Q: The target is a Pseudomonas fimbrial protein: MKKSLIAFATLAALSASAMHAQASDGTINFNGKVQDVTCTIKINGAGTGDGTVTLPTVSKTSLAGVGTTGGDTTFTIDLSGCTGSEVSGNPGVAVFFEPGANVTSQGRLKNIGSGAPEVDLAIFRNGSALQLGAAPASAFTNISGTGASMPFTVKYYSNSATPSAGEVKSSVTYSIVYP

The starting design is a 66-residue minibinder: SEERRLKMLIAIGLMKIVVRKMKKGGPTEGTEKALEDYVLKNLNEEEQEYFRRKYEEMKEEMRRSQ

Folding the sequences together gives this model.
């Protein structure tokens, strides 16, 4: 295999039909694409690709019960100044929230703040909880012009019927998947 | 199919991320696992063999170049 499965498919496009002599049994044609897209990345439209998202304070009683969420807070990952072969592309781009020290096996972020040890952070996209640390399933966003804005919602997530009060802090790294 | 194409593009995208992390000397274990899990779950056997071979080639190349 040369460079990719896409390169292999390109060779399938070389088929020929000889109208006159039937000199060959056929042509295999191969078509593929290698994208090189580069964008400036910002969080909430500002700064660098590093950002801080602050959730509101909620009462511990509002998080009573396993699976209870609260403090819904939107943020965006914004791409601009995108250059490359596929700036208005199909299928677009996706965000890979990377495995790391704070990413739990449930795909949430564990609290590293003081107190509230049963409270995680969950990230949602289009109303569905993300499995942080796993490959993005199919949530691509088209680049419009030279950019894209990808909204997410972060929420407190309770793992207890009776969560403790305390400070909730966590972090995650991310990369953009350019298909 | 379009579904097959999209899965392959996601796998390629993750492999590119692993390569970039290797070249920068950063930790890759978590991203490698995410790639492996995705490939095993979403790609057929021939595609899996291709990515496994390519991934090993990239690791060997990185070891030689330091």
């Amino acid at each position: 295999m040369k460079k990719s499965l896409i390169a292999f498919a390109t060779l399938a496009a070389l088929s020929a039909s000889a109208m006159h002599a039937q000199a060959s049994d056929g042509t295999i044609n191969f078509n593929g694409k290698v994208q090189d897209v580069t964008c400036t990345i910002k969080i909430n439209g500002a700064g660098t690709g590093d950002g801080t998202v602050t959730l509101p304070t909620v009462s511990k009683t509002s998080l009573a019960g396993v699976g209870t969420t609260g403090g819904d807070t939107t943020f965006t990952i914004d791409l601009s100044g995108c250059t490359g072969s596929e700036v208005s592309g199909n299928p677009g781009v996706a965000v890979f929230f990377e495995p790391g020290a704070n990413v739990t096996s449930q795909g949430r972020l564990k609290n590293i703040g003081s107190g509230a040890p049963e409270v995680d952070l969950a990230i949602f996209r289009n109303g569905s909880a993300l499995q942080l640390g796993a490959a993005p399933a199919s949530a691509f966003t088209n680049i419009s012009g030279t950019g894209a804005s990808m909204p997410f919602t972060v929420k407190y997530y309770s793992n207890s019927a009776t969560p403790s009060a305390g400070e909730v802090k966590s972090s995650v790294t991310y990369s953009i998947v350019y298909p | 199919s379009e579904e097959r194409r999209l899965k392959m593009l996601i796998a390629i995208g993750l492999m590119k991320i692993v390569v970039r992390k290797m070249k920068k000397g950063g930790p890759t274990e978590g991203t490698e696992k995410a790639l492996e899990d995705y490939v095993l779950k979403n790609l057929n056997e021939e595609e899996q063999e291709y990515f496994r071979r390519k991934y090993e080639e990239m690791k060997e190349e990185m070891r030689r170049s330091q």

How does it sit on the target?

A: Helix 1 supplies most of the interface. Its L6, L9 and I10 cover target P91, F140 and P179, L14 meets target F96 and A135, I17 lies against target S175, and K21 forms a salt bridge with target E98. From helix 2, T31 and A34 rest on target F96, and Y38 on target A135. All structures and outcomes here are computed, not measured, so real binding may differ.

Q: How would G13L change the binder's engagement with the target?

A: It is predicted to weaken engagement greatly. Binder G13, in helix 1, grazes target V177 and Y178, and with leucine the binder has no reliable placement. Glycine has no side chain, so it probably lets the helix approach more closely than leucine allows.

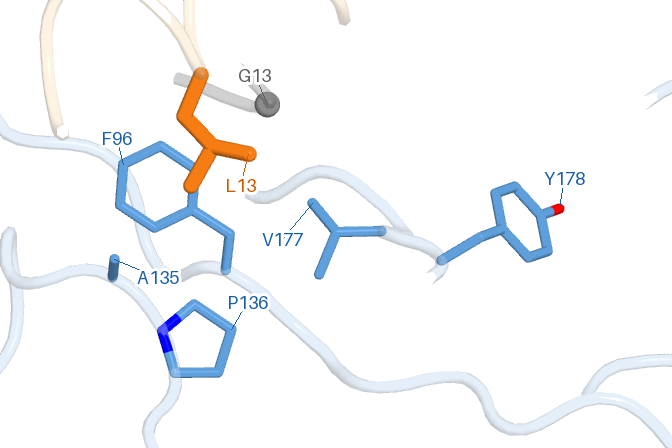
G13L near target V177 and Y178, with the old residue gray, the new one orange and target residues blue. In every panel, a dashed line is a polar contact in that particular model; the description keeps to bonds found in a majority of the models.

Q: How would I10T, K16P and I17N together change the interaction?

A: They would severely weaken the modelled interaction. These helix 1 positions originally meet target F140, Y178 and S175, respectively, and the variant has no convincing bound arrangement. Polar replacements remove hydrophobic surface and proline disrupts helices, so any of them could be responsible.

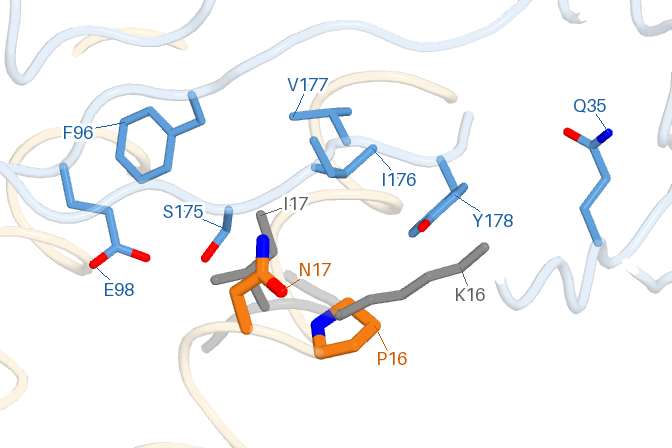
I17N and K16P, overlaid on the earlier pose, near target S175 and Y178.

Q: Should I expect G13E, I17H and Y50A to boost binding?

A: No, expect a steep decline. The binder's position becomes uncertain. Glutamate may force bulk and charge against target V177 and Y178, echoing G13L, but histidine also replaces the isoleucine beside target S175. Binder Y50, in helix 3, has no lasting target contact to lose.

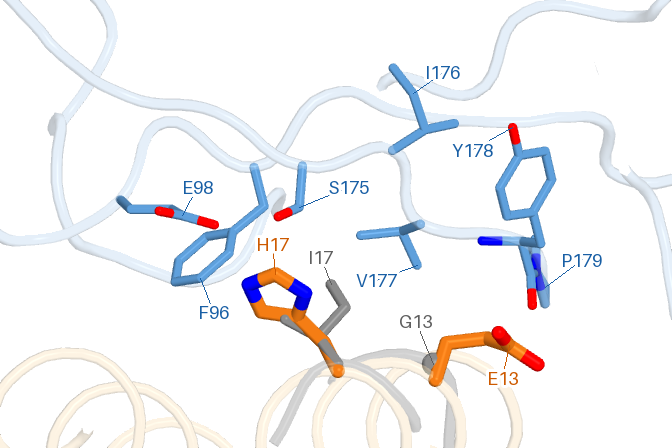
I17H and G13E, overlaid on the earlier pose, near target S175, V177 and Y178.

Q: What is your verdict on G30I, T31V and K54F: a help, a hindrance, or neither?

A: A major hindrance in the prediction. In helix 2, G30 originally skims target P99 and T31 leans on target F96, while K54 in helix 3 has no regular partner. The variant cannot be placed confidently, so contacts cannot identify the cause.

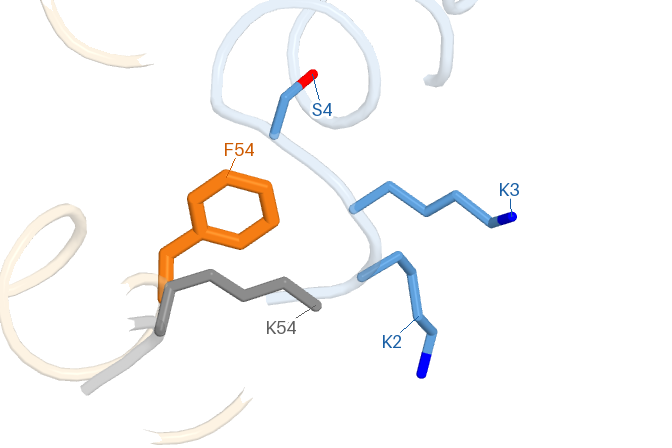
K54F, overlaid on the earlier pose, near target K2, K3 and S4.

Q: Describe the change in predicted affinity from G30F alone.

A: Predicted affinity falls, so the starting design remains the current lead. The ring lies against target P99 and G100, and binder A34 also reaches P99 as the binder shifts. Making room beside this target loop may compromise the overall fit.

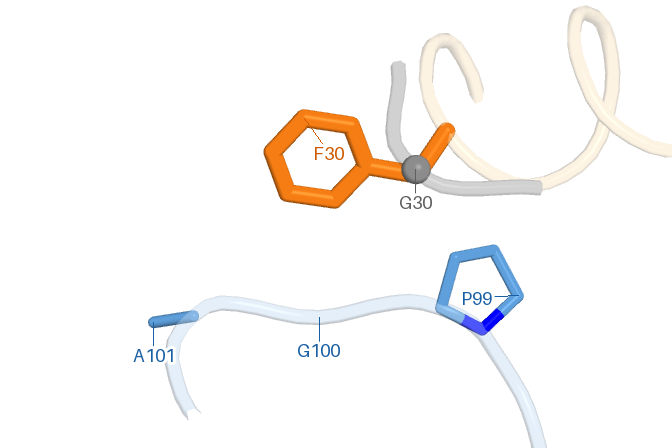
G30F beside target P99, G100 and A101.

Q: Quick sanity check on I10M: gain, loss, or wash?

A: A large predicted gain, making this variant the current lead. Isoleucine touches target F140, whereas methionine also reaches P136 and V177. The binder shifts, and its K16 gains a hydrogen bond to the backbone of target P179. A flexible side chain without isoleucine's branch near the backbone seems to suit this hydrophobic patch.

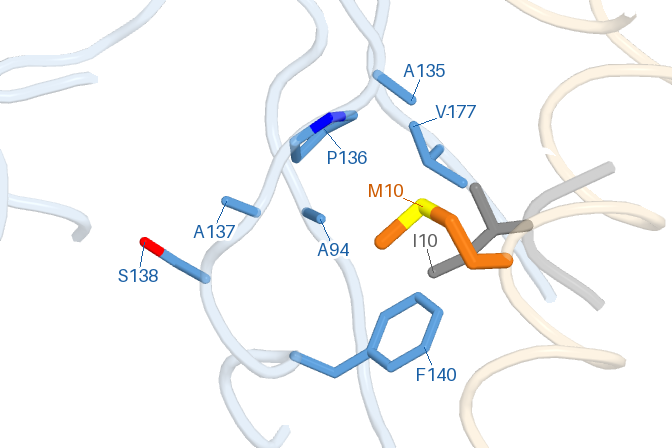
I10M among target P136, F140 and V177.

Q: How would M10F change that lead's engagement?

A: It sharply weakens predicted engagement. Phenylalanine keeps methionine's partners and adds target A94 and A135, but the binder moves. The rigid ring may be too bulky to let the helix seat well, despite touching more of the target.

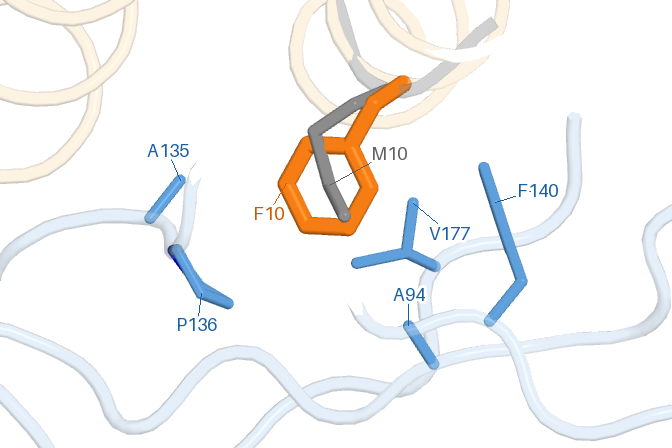
M10F near target A94, A135, P136, F140 and V177, with the old binder overlaid on the new pose.

Q: How would L9I, K24I and A34F change the interaction?

A: They would be expected to weaken it greatly. Binder I9 keeps target P91 and P179 but loses F140, F34 still meets target F96, and position 24 stays out of contact. As the binder shifts, its L14 loses target A135, its T31 loses target F96, and its Y38 trades target A135 for F96, P99 and a hydrogen bond to the G133 backbone. The new ring may act as a wedge, though its effect is not isolated.

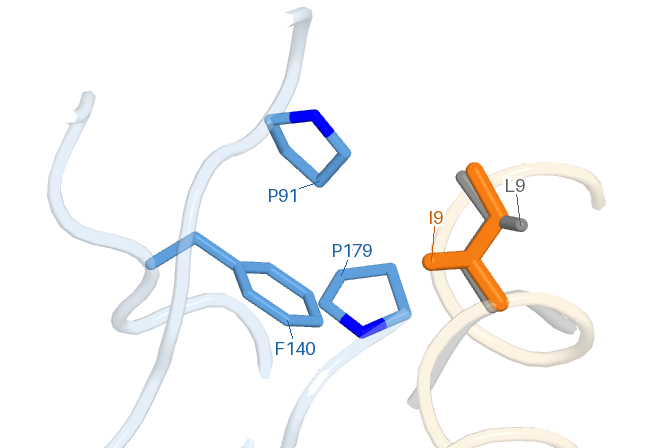
L9I beside target P91, F140 and P179.

Q: Should I expect Y38F to boost binding?

A: No, expect essentially no change, and the lead keeps Y38. Either ring rests on target A135 despite a shift in pose, suggesting that the hydroxyl contributes little.

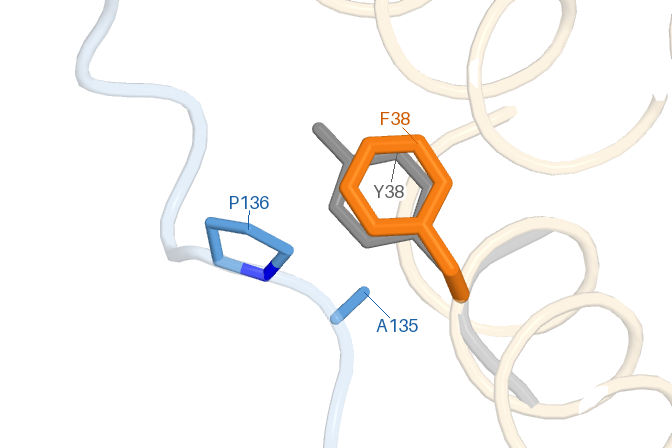
Y38F beside target A135 and P136.

Q: Are M15A, G26E and E49A a help, a hindrance, or neither?

A: A predicted help, and all three join I10M in the current lead. They sit in helix 1, a loop and helix 3, respectively, with no consistent target contact before or after. The binder shifts and its R5 gains a hydrogen bond to the backbone of target G89. The benefit appears indirect and cannot be assigned to one mutation.

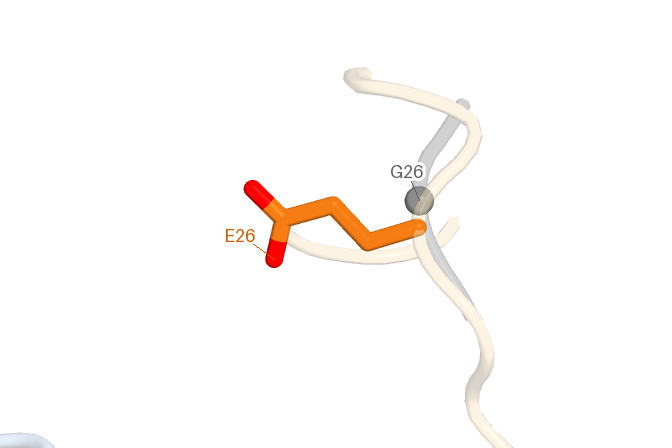
G26E, with no target residue close enough to be drawn.

Q: Describe the change in predicted affinity from R5S, K21Y and G30Y.

A: Predicted affinity falls steeply. Serine loses the bond to target G89, and binder Y21 replaces the salt bridge to target E98 with a hydrogen bond and packing. Binder Y30 presses on target P99, while T31 loses target F96. Lost charge pairing and crowding like that suspected for G30F could both contribute.

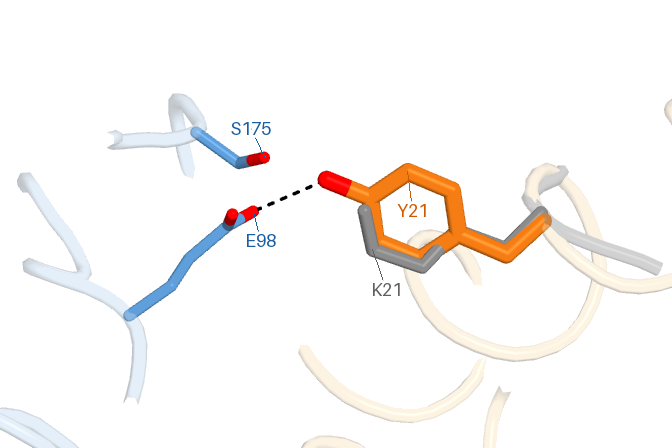
K21Y near target E98 and S175, with the old binder overlaid on the new pose.

Q: Quick check on R20K: gain, loss, or wash?

A: A predicted wash, so R20 stays. This helix 1 arginine hydrogen-bonds to target S175, whereas the shorter lysine finds no stable partner. That bond seems dispensable, at least when the charge is kept.

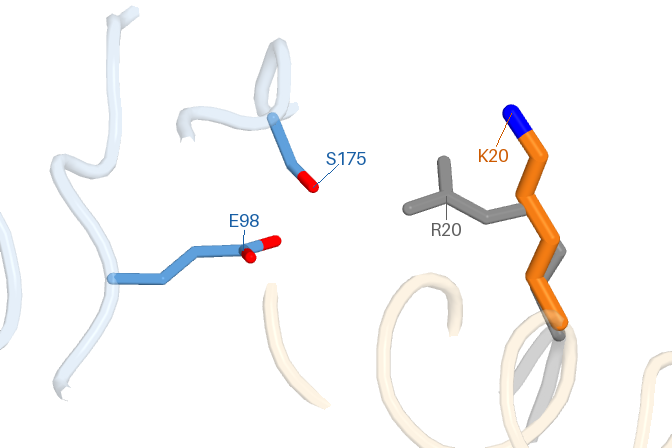
R20K near target E98 and S175.

Q: How would L14Y, K21Y and G30Y change engagement?

A: Modelled engagement becomes far weaker. No dependable pose remains. Binder L14 normally nestles against target F96 and A135, where tyrosine may not fit. However, the mutations facing target E98 and P99 also appear in an earlier poor variant, so L14Y cannot be singled out.

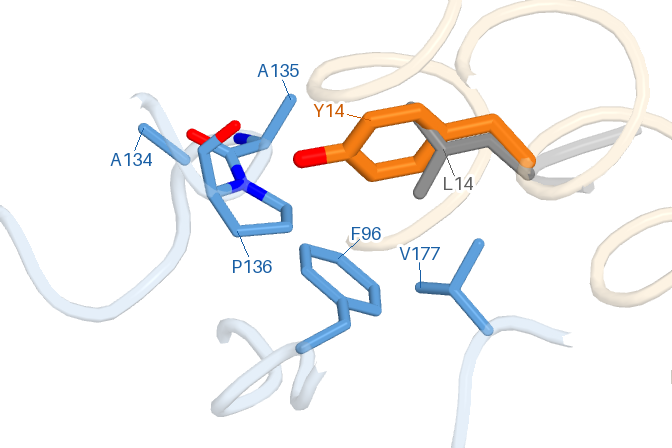
L14Y, overlaid on the earlier pose, near target F96 and A135.

Q: How would R5S, L9I and A34W change the interaction?

A: They would weaken the predicted interaction drastically. The variant has no clear docking position. In the lead, R5 bonds to target G89, L9 covers target P91, F140 and P179, and A34 tucks against target F96 and A134. Tryptophan plausibly overfills that space, although the other mutations may matter too.

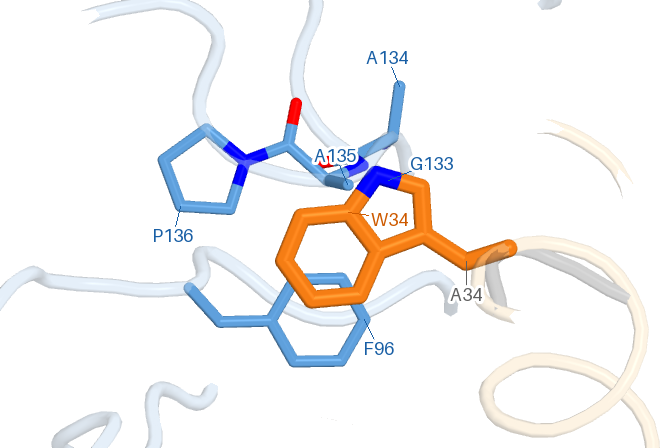
A34W, overlaid on the earlier pose, near target F96 and A134.

Q: Should I expect R5I, K16Q and K21H to boost binding?

A: No, expect a decline. Isoleucine loses target G89. Glutamine only brushes target V34 and Y178, giving up lysine's hydrogen bonds to the target backbone at Y178 and P179. Histidine hydrogen-bonds to target E98 in place of the salt bridge. Together, the long, positively charged side chains appear useful.

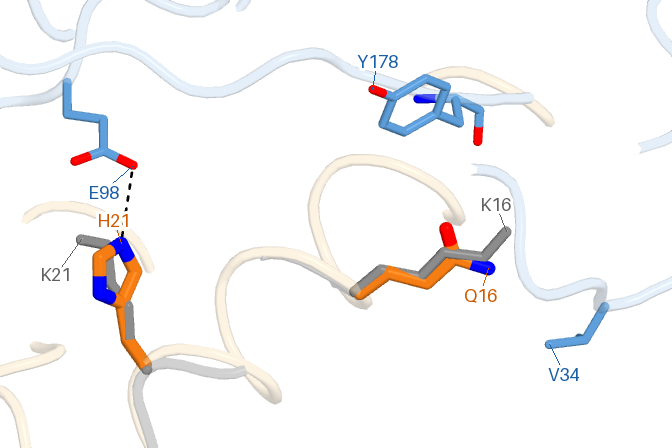
K16Q and K21H near target V34, E98 and Y178, with the old binder overlaid on the new pose.

Q: What is your verdict on K7N, A34V and R52E: help, hindrance, or neither?

A: Neither, by the prediction, so the lead is unchanged. Valine keeps target F96 and A134 and adds P99 and A135, while binder R5 loses its bond to target G89. Binder positions 7 and 52 remain off the interface. A modest increase in size at position 34 seems tolerable.

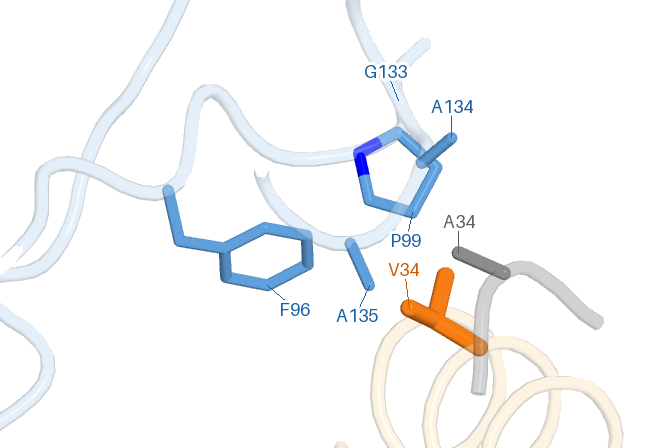
A34V among target F96, P99, A134 and A135.

Q: Describe the change in predicted affinity from M10L.

A: Predicted affinity holds steady, and M10 stays. Leucine meets the same target residues, P136, F140 and V177. Like methionine, it is neither aromatic nor branched at its first side-chain carbon, which may explain why both fit.

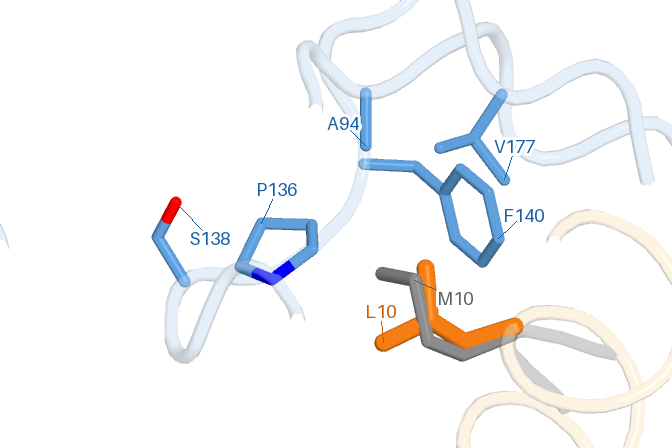
M10L among target P136, F140 and V177.

Q: Which design comes out best overall?

A: The one carrying I10M, M15A, G26E and E49A, which has a confidently modelled interface and is predicted to bind far better than the start: SEERRLKMLMAIGLAKIVVRKMKKGEPTEGTEKALEDYVLKNLNEEEQAYFRRKYEEMKEEMRRSQ

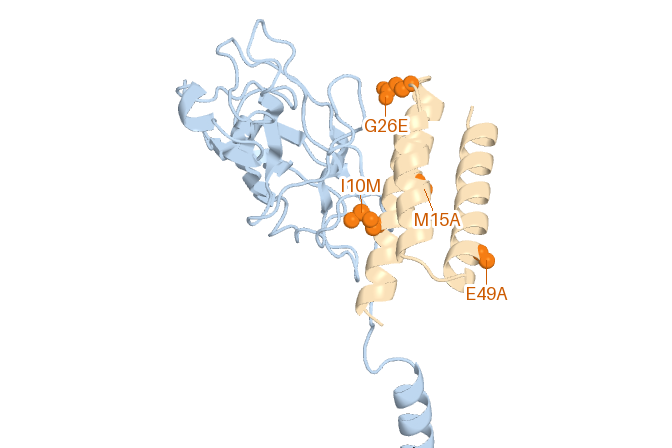
The final complex, with the target pale blue, the binder pale orange and side chains that differ from the start as orange spheres.

Q: What does this target want from a binder?

A: The predictions favor a closely fitted hydrophobic face. Binder L6, L9, M10, L14 and I17 cover the target surface around P91, F96, F140 and V177, supported by binder T31, A34 and Y38. Position 10 does best with methionine or leucine, 13 with glycine and 34 with alanine or valine, while 38 accepts tyrosine or phenylalanine.

Around that face, they favor keeping binder R5, K16 and K21 as a group, to reach the target's backbone and E98. They disfavor bulk at binder positions 13 and 30, and isoleucine or phenylalanine at 10. Combined mutations also caution, less certainly, against aromatic rings at 14 and 34, polar residues at 17 and proline within helix 1.